# Nanobody design against a Bacteroidota lysidine-tRNA(Ile) synthetase C-terminal domain-containing protein

Target sequence: MFVDENALQFPLILRTKQNGDKFIPLGMKGFKKISDYFIDEKVPLHLKSDIPILVNGNGEVIWIAGMRQDNRYKLTKATKKVAIFELENY

Starting nanobody, numbered sequentially along the chain: QVQLVETGGGLVQPGGSLRLSCTASGFTSDIDYMTWYRQAPGKQRELVAVIYVSDNDTNYTDSVRGRFTISRDNTKNMVYLQMNSLKPEDTAVYYCNVNSNPSWGQGTQVTVSS

Here is the predicted structure of the unmutated complex.
């Protein structure tokens, strides 16, 4: 997953889902609760607490790791430098 | 299991052109974006180009803007990189990816040398 370096506001937070978490799924214009997103993607209940969520310093969700990027973090024509985040599964 | 196969690399002279192709298979979810990366010896892998599936919007690293064109086949899980006006600094192994999948293909070597 990649984002404009200038979109990052430190510190970044990596955590699991909290009640009321929402994001704008890539390609969409409106917010979706992460709980509703997990239901729509048929995530098993026992895995929902294990999925890492990358959160920007401004409180915005950037990435549901391994699943979906927030559309606000899509690259733009003004992007000069890109930060890359990788999820490693073993 | 996702599989990525890159083809089309080779040896070309400066100013030459190559067209890279990537076949992606084994996806169980919708494709949101497709990408090309490259890695030169002793350097980190860098993003070269991205195409977003929902609107076909594209982005490029500055060093290739105006020379490289990313495109996709809407009816197939294929992505292409048209590389024009190649320079020695474009020498690298080129990798495609889809949705930032953690598994990589073998890549295809591009060598630009006089």
């Amino acid at each position: 997953m990649f984002v404009d370096e200038n979109a990052l506001q430190f510190p970044l937070i990596l955590r699991t889902k909290q009640n009321g978490d929402k994001f704008i799924p890539l390609g969409m214009k409106g917010f979706k609760k992460i709980s509703d997103y997990f239901i729509d993607e048929k995530v098993p209940l026992h895995l929902k607490s294990d999925i890492p969520i990358l959160v920007n310093g401004n409180g915005e969700v950037i990435w549901i790791a391994g699943m979906r990027q927030d559309n606000r973090y899509k690259l733009t024509k003004a992007t000069k430098k890109v930060a890359i985040f990788e999820l490693e599964n073993y | 299991q996702v599989q990525l196969v890159e083809t089309g690399g080779g040896l070309v002279q400066p100013g030459g052109s190559l067209r890279l192709s990537c076949t992606a298979s084994g996806f169980t979810s919708d494709i949101d974006y497709m990408t090309w990366y490259r890695q030169a010896p002793g350097k980190q892998r860098e993003l070269v180009a991205v195409i977003y599936v929902s609107d076909n919007d594209t982005n490029y690293t500055d060093s290739v803007r105006g020379r490289f064109t990313i495109s996709r086949d809407n009816t197939k899980n294929m992505v292409y990189l048209q590389m024009n006006s190649l320079k020695p600094e474009d020498t690298a192994v080129y990798y495609c990816n889809v949705n930032s999948n953690p598994s990589w293909g073998q890549g295809t070597q591009v060598t630009v040398s006089s």

All structures and shifts in binding described here were computed, not measured.

## Round 1: Binder position 50

Glycine in place of Val50 probably cost a great deal of affinity, by the prediction, and was dropped. This CDR2 valine had rested against the target's Phe2, whereas the glycine variant could not be placed reliably. Removing the side chain presumably left a hydrophobic gap.

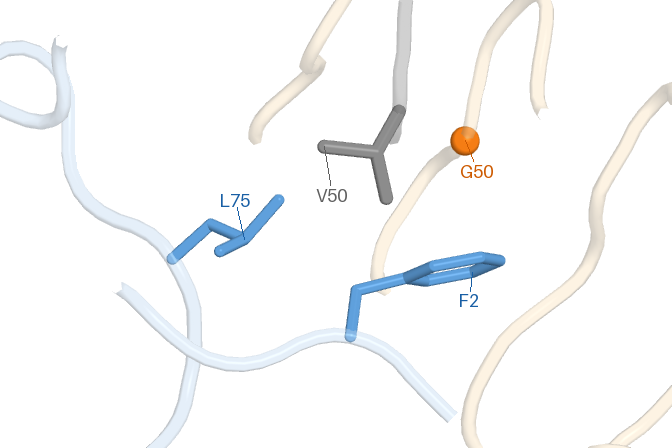
Glycine in place of Val50 near target Phe2 and Leu75, with the old side chain gray, the new one orange and target residues blue. The close-ups each come from a single predicted structure, whose polar contacts are dashed; the text goes by what most predictions agree on, which may be fewer bonds.

## Round 2: Binder position 54

Threonine in place of Ser54 matched the running best in predicted binding and was not kept. The CDR2 serine had only grazed the target's Gly27. Threonine, a methyl group larger, made fuller contact to no evident benefit.

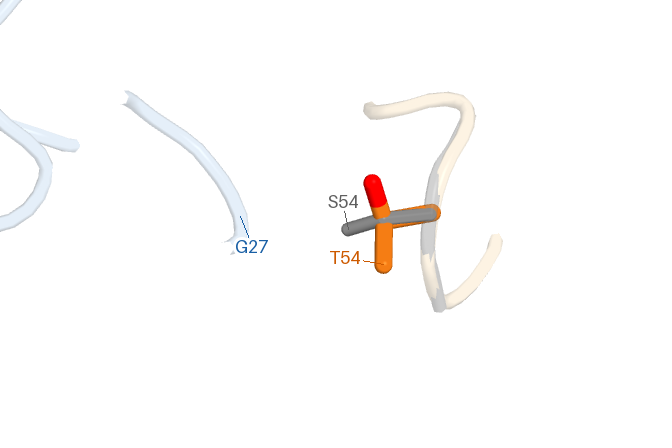
Threonine in place of Ser54, beside target Gly27.

## Round 3: Binder position 100

With glycine in place of Ser100, the binder was expected to bind less tightly, so serine stayed. Its hydroxyl had reached from CDR3 to hydrogen-bond with the backbone of the target's Met1. Glycine lacks that group and merely brushed Met1.

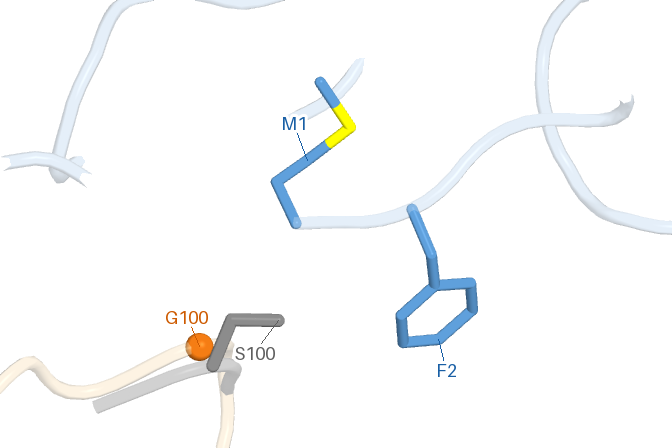
Glycine in place of Ser100, near target Met1 and Phe2.

## Round 4: Binder position 30

With arginine in place of Asp30, predicted affinity rose, giving a new running best. The CDR1 aspartate had made no lasting contact. Arginine formed a salt bridge with the target's Glu41, hydrogen-bonded to its Tyr37 and lay against its Arg68 despite their like charges. Either these contacts or the removal of an acid near Glu41 could have helped.

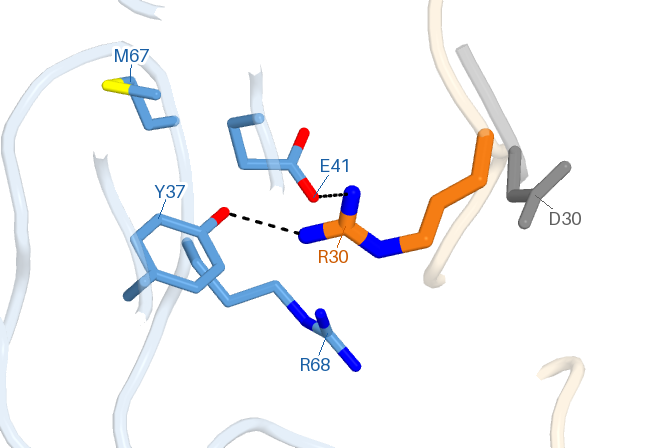
Arginine in place of Asp30, with target Tyr37, Glu41, Met67 and Arg68.

## Round 5: Binder position 59

The form with tryptophan in place of Asn59 gripped the target more tightly in the model and became the running best. The CDR2 asparagine had touched the target's Leu75 and hydrogen-bonded to its Thr76 backbone. Tryptophan spread across Leu75, Thr79 and Val82 and bonded to the Thr79 backbone instead, while binder Thr58 gained a hydrogen bond to target Lys77. The indole likely suited this patch by combining a broad nonpolar face with a hydrogen-bond donor.

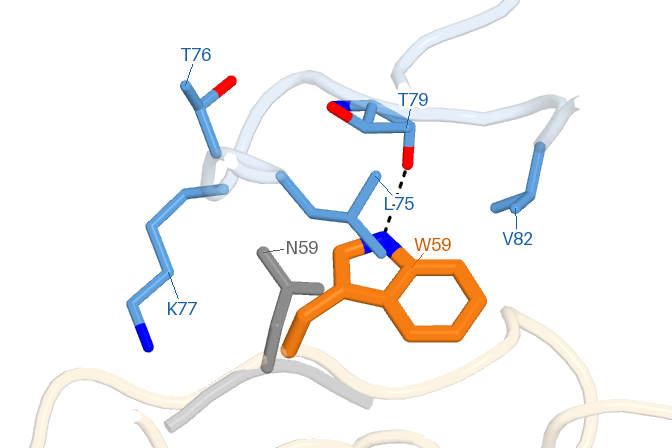
Tryptophan in place of Asn59, with target Leu75, Thr76, Thr79 and Val82.

## Round 6: Binder position 30

Tryptophan in place of Arg30 probably made no real difference to predicted affinity, and arginine was retained. The salt bridge to target Glu41 and the contact with target Arg68 disappeared, with nothing stable replacing them. Those contacts therefore seemed dispensable.

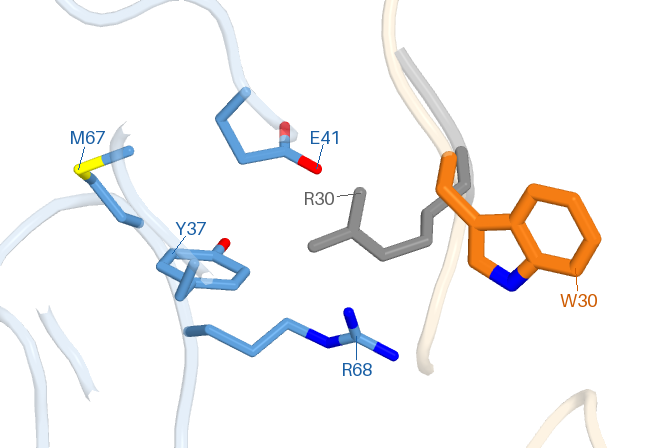
Tryptophan in place of Arg30, near target Tyr37, Glu41 and Arg68.

## Round 7: Binder position 30

Lysine in place of Arg30 stood level with the running best in the prediction and was set aside. It remained near the target's positive Arg68 but did not bridge to Glu41. With three different residues performing alike, the earlier gain may have come mainly from losing aspartate.

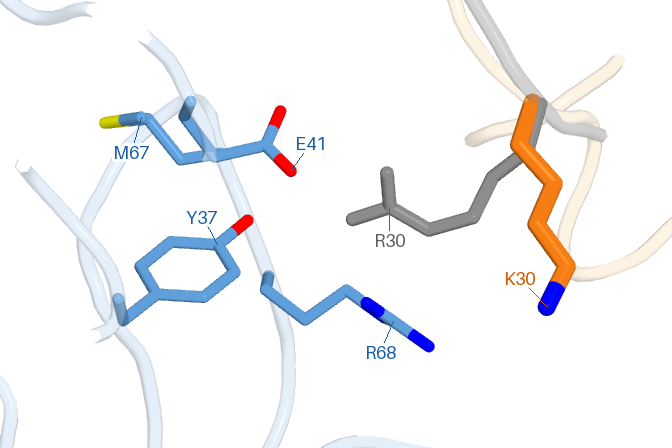
Lysine in place of Arg30, near target Glu41 and Arg68.

## Round 8: Binder position 32

With phenylalanine in place of Asp32, the binder was expected to bind more tightly, and the change was carried forward. The CDR1 aspartate had touched the target's Leu26 and formed a salt bridge with its Arg68. Phenylalanine simply lay against Arg68. An aromatic face can attract arginine's flat, charged end, plausibly at a lower cost in shed water than an acid pays.

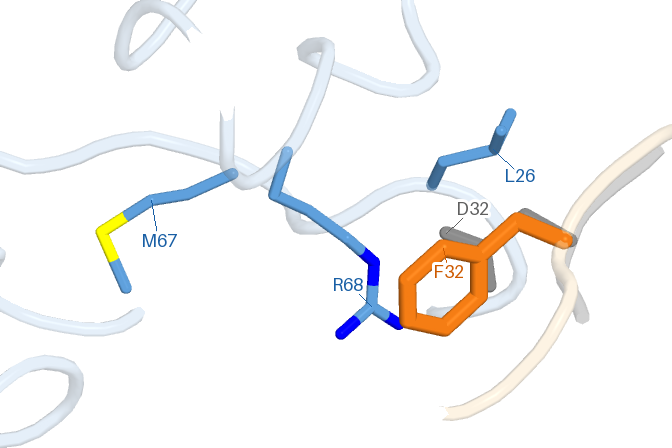
Phenylalanine in place of Asp32, with target Leu26, Met67 and Arg68.

## Round 9: Binder position 32

With glutamine in place of Phe32, computed affinity fell, so phenylalanine stayed. Glutamine kept contact with the target's Arg68 and added a hydrogen bond to its Met67 backbone. That bond apparently could not make up for the ring.

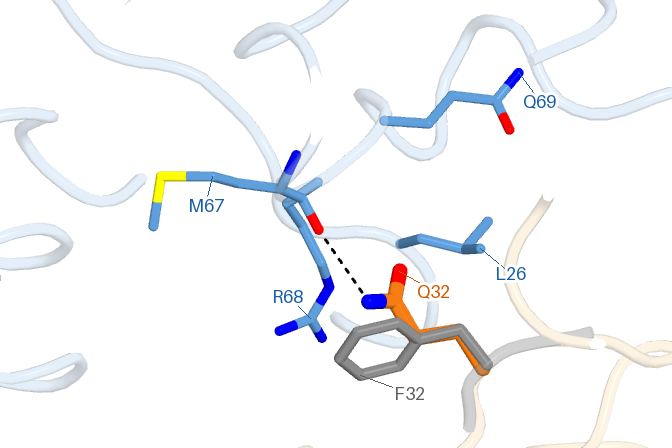
Glutamine in place of Phe32, with target Met67 and Arg68.

## Round 10: Binder position 59

The form with lysine in place of Trp59 had a far weaker predicted grip and was discarded. Tryptophan had covered the target's Leu75, Thr79 and Val82, but no dependable binding arrangement emerged with lysine. A slender, charged chain was probably a poor fit for a largely nonpolar patch close to target Lys77.

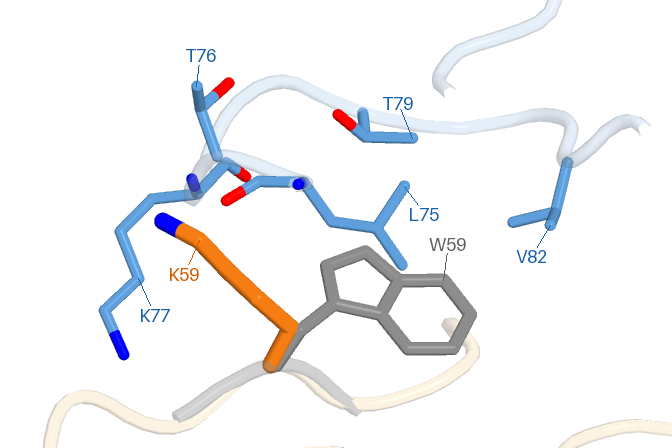
Lysine in place of Trp59, overlaid on the earlier design's pose, with target Leu75, Lys77, Thr79 and Val82.

## Round 11: Binder position 32

Tyrosine in place of Phe32 probably left affinity unchanged, according to the model, and was not adopted. It preserved the contact with target Arg68 and added a hydrogen bond to it. The shared ring appeared to matter more than the hydroxyl.

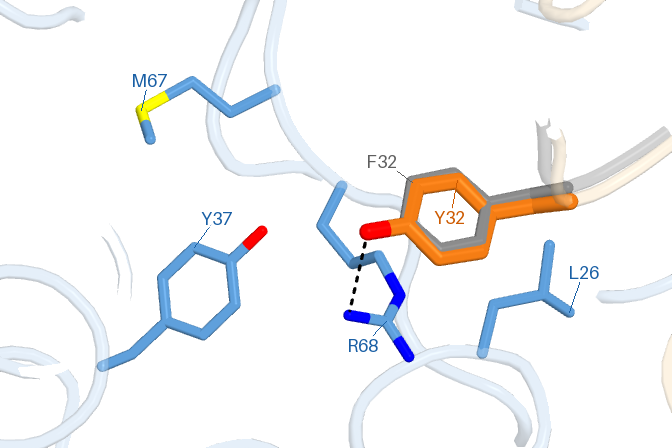
Tyrosine in place of Phe32, with target Leu26 and Arg68.

## Round 12: Binder position 33

Arginine in place of Tyr33 underperformed the running best in predicted binding and was dropped. Like the CDR1 tyrosine, it contacted the target's Phe2 and Leu26, and it also hydrogen-bonded to Gln69. The contacts alone did not explain the loss, though a charge may be unwelcome between those hydrophobic residues.

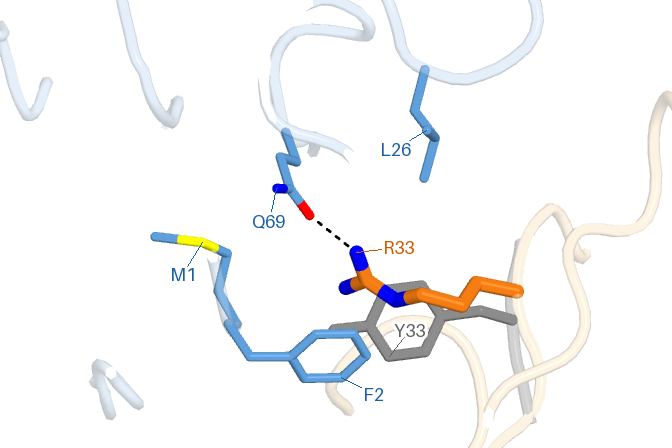
Arginine in place of Tyr33, with target Phe2, Leu26 and Gln69.

## Round 13: Binder position 54

With glutamate in place of Ser54, the binder was expected to bind about as tightly as the running best, which stood. Glutamate settled against the target's Gly27, which serine had hardly reached. As with threonine, closer contact here seemed unimportant.

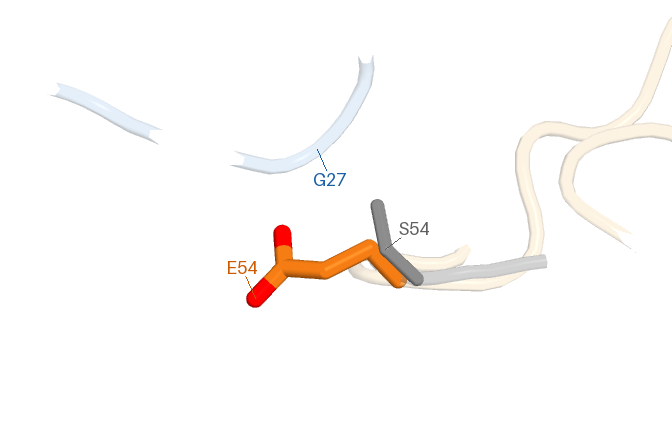
Glutamate in place of Ser54, beside target Gly27.

## Round 14: Binder position 52

With glutamine in place of Tyr52, predicted affinity fell sharply, and tyrosine stayed. Glutamine preserved this CDR2 residue's contact with target Lys74 and its hydrogen bond to the target's Leu75 backbone, but no longer reached Leu26. Binder Asp57 and Thr58 lost their bonds to target Lys77, although binder Tyr37 gained contact with target Phe2. The ring may have both covered Leu26 and held the loop in position.

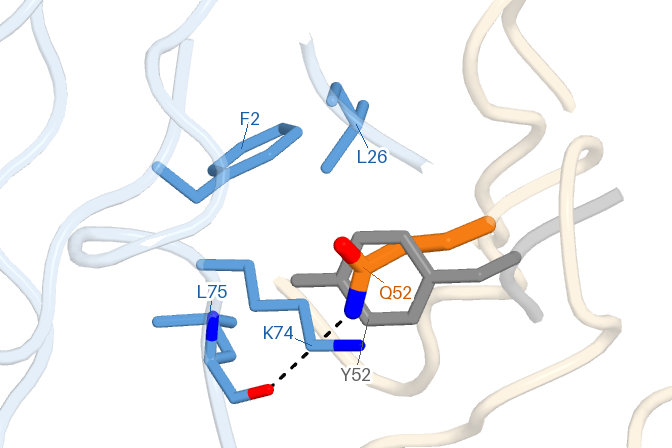
Glutamine in place of Tyr52, with target Leu26, Lys74 and Leu75.

## Round 15: Binder position 32

The form with glutamate in place of Phe32 gripped less tightly in the model and was not kept. Glutamate still touched the target's Arg68 and restored a salt bridge to it. As with aspartate, pairing charges seemed less useful here than offering a ring.

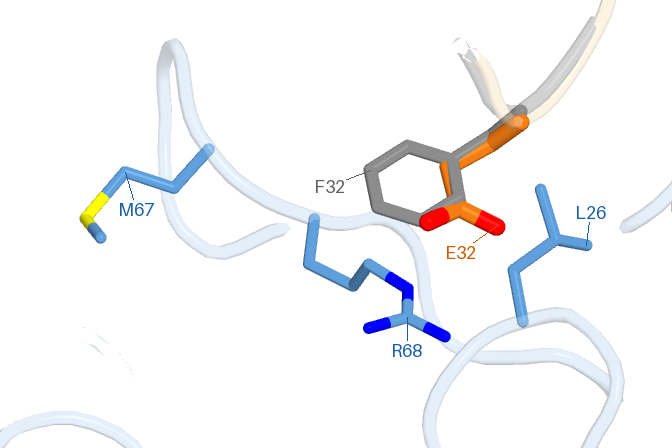
Glutamate in place of Phe32, with target Leu26 and Arg68.

## Round 16: Binder position 100

Valine in place of Ser100 probably lowered affinity, by the prediction, and was dropped. The hydrogen bond to the target's Met1 backbone vanished, and valine found no consistent partner. Together with the glycine result, this pointed to the hydroxyl as serine's useful feature.

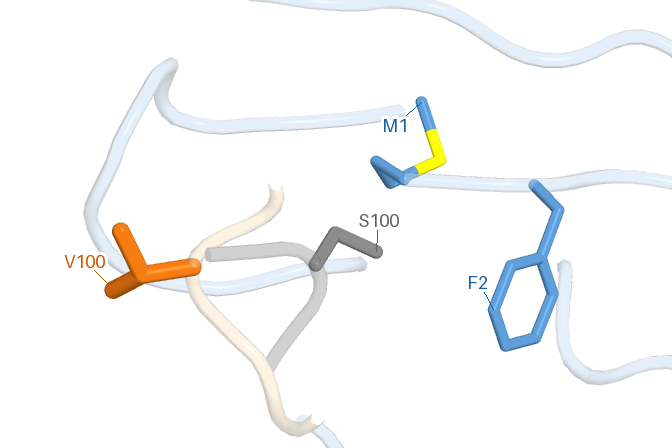
Valine in place of Ser100, near target Met1 and Phe2.

## Round 17: Binder position 52

Leucine in place of Tyr52 fell far short of the running best in predicted binding and was discarded. It kept contact with target Lys74 but lost Leu26 and the Leu75 backbone bond. Binder Asp57 lost its salt bridges to target Lys74 and Lys77, and binder Tyr33 left target Leu26 while gaining a bond to the Met1 backbone. Hydrophobicity alone apparently could not replace tyrosine's shape and reach.

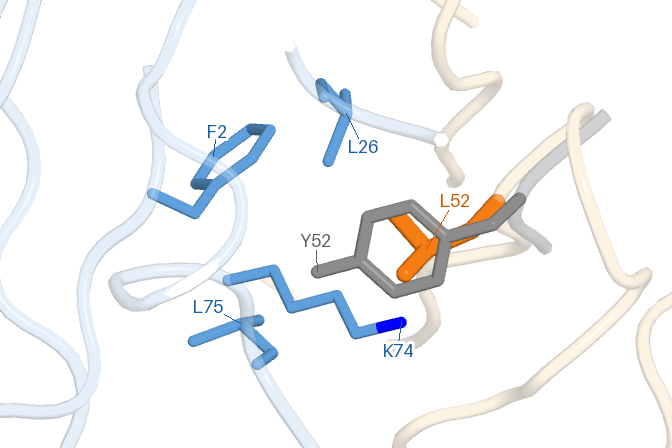
Leucine in place of Tyr52, with target Leu26, Lys74 and Leu75.

## Round 18: Binder position 32

With isoleucine in place of Phe32, the binder was expected to bind less tightly, so phenylalanine remained. Isoleucine touched the target's Leu26 as well as Arg68, while a distant salt bridge between binder Asp62 and target Lys80 was lost. The preference here seemed to be for an aromatic face specifically.

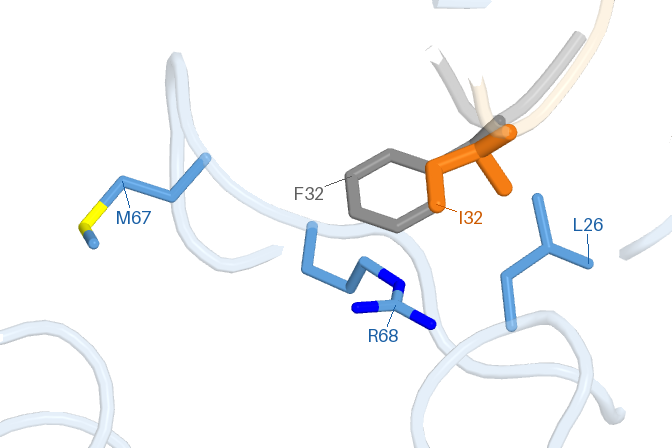
Isoleucine in place of Phe32, with target Leu26 and Arg68.

## Round 19: Binder position 50

With tyrosine in place of Val50, computed affinity fell steeply, and valine stayed. Tyrosine kept contact with target Phe2 and, along with binder Tyr52, now touched target Leu75. However, binder Leu47 left target Val82, Thr58 lost its backbone bond to target Lys77, and Ser100 lost its bond to target Met1. The bulky ring probably pushed the surfaces out of register.

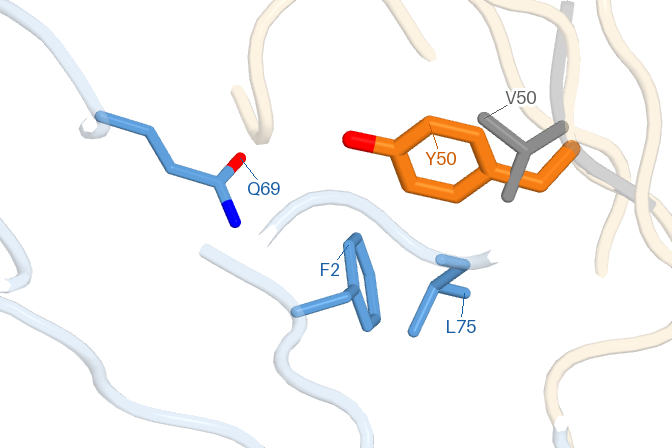
Tyrosine in place of Val50, with target Phe2, Gln69 and Leu75.

## Final design

The best design dated from round 8 and carried arginine in place of Asp30, phenylalanine in place of Asp32 and tryptophan in place of Asn59. It was predicted to bind far better than the start, with a confidently modelled interface.

Final sequence: QVQLVETGGGLVQPGGSLRLSCTASGFTSRIFYMTWYRQAPGKQRELVAVIYVSDNDTWYTDSVRGRFTISRDNTKNMVYLQMNSLKPEDTAVYYCNVNSNPSWGQGTQVTVSS

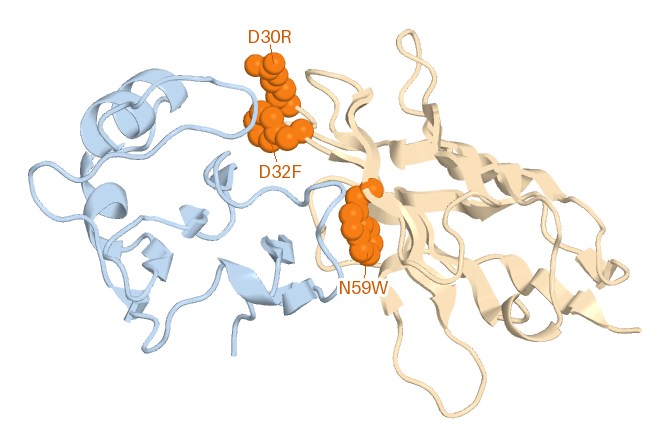
The final complex, with the target pale blue, the binder pale orange and the side chains that differ from the start as orange spheres.

## What the target wants

The predictions favored close-fitting cover for the target's Phe2 and Leu26, supplied by binder Tyr33, Val50 and Tyr52. Position 50 seemed to need a compact hydrophobic side chain, with glycine too small and tyrosine too large. Tyrosine beat glutamine and leucine at 52, and arginine at 33. Binder Thr35 and Leu47 also met Phe2 but were never varied.

Elsewhere, the models preferred tryptophan at 59 over the target's Leu75, Thr79 and Val82, phenylalanine or tyrosine at 32 against its Arg68, and serine at 100 for its Met1 backbone. Binder Asp55, Asp57 and Asp62 paired with target lysines, though their worth went untested. Position 54 was tolerant, as was 30 once aspartate was gone.

The predictions argued against lysine at 59, acidic or other nonaromatic residues at 32, and giving up a well-seated ring for an extra hydrogen bond or salt bridge.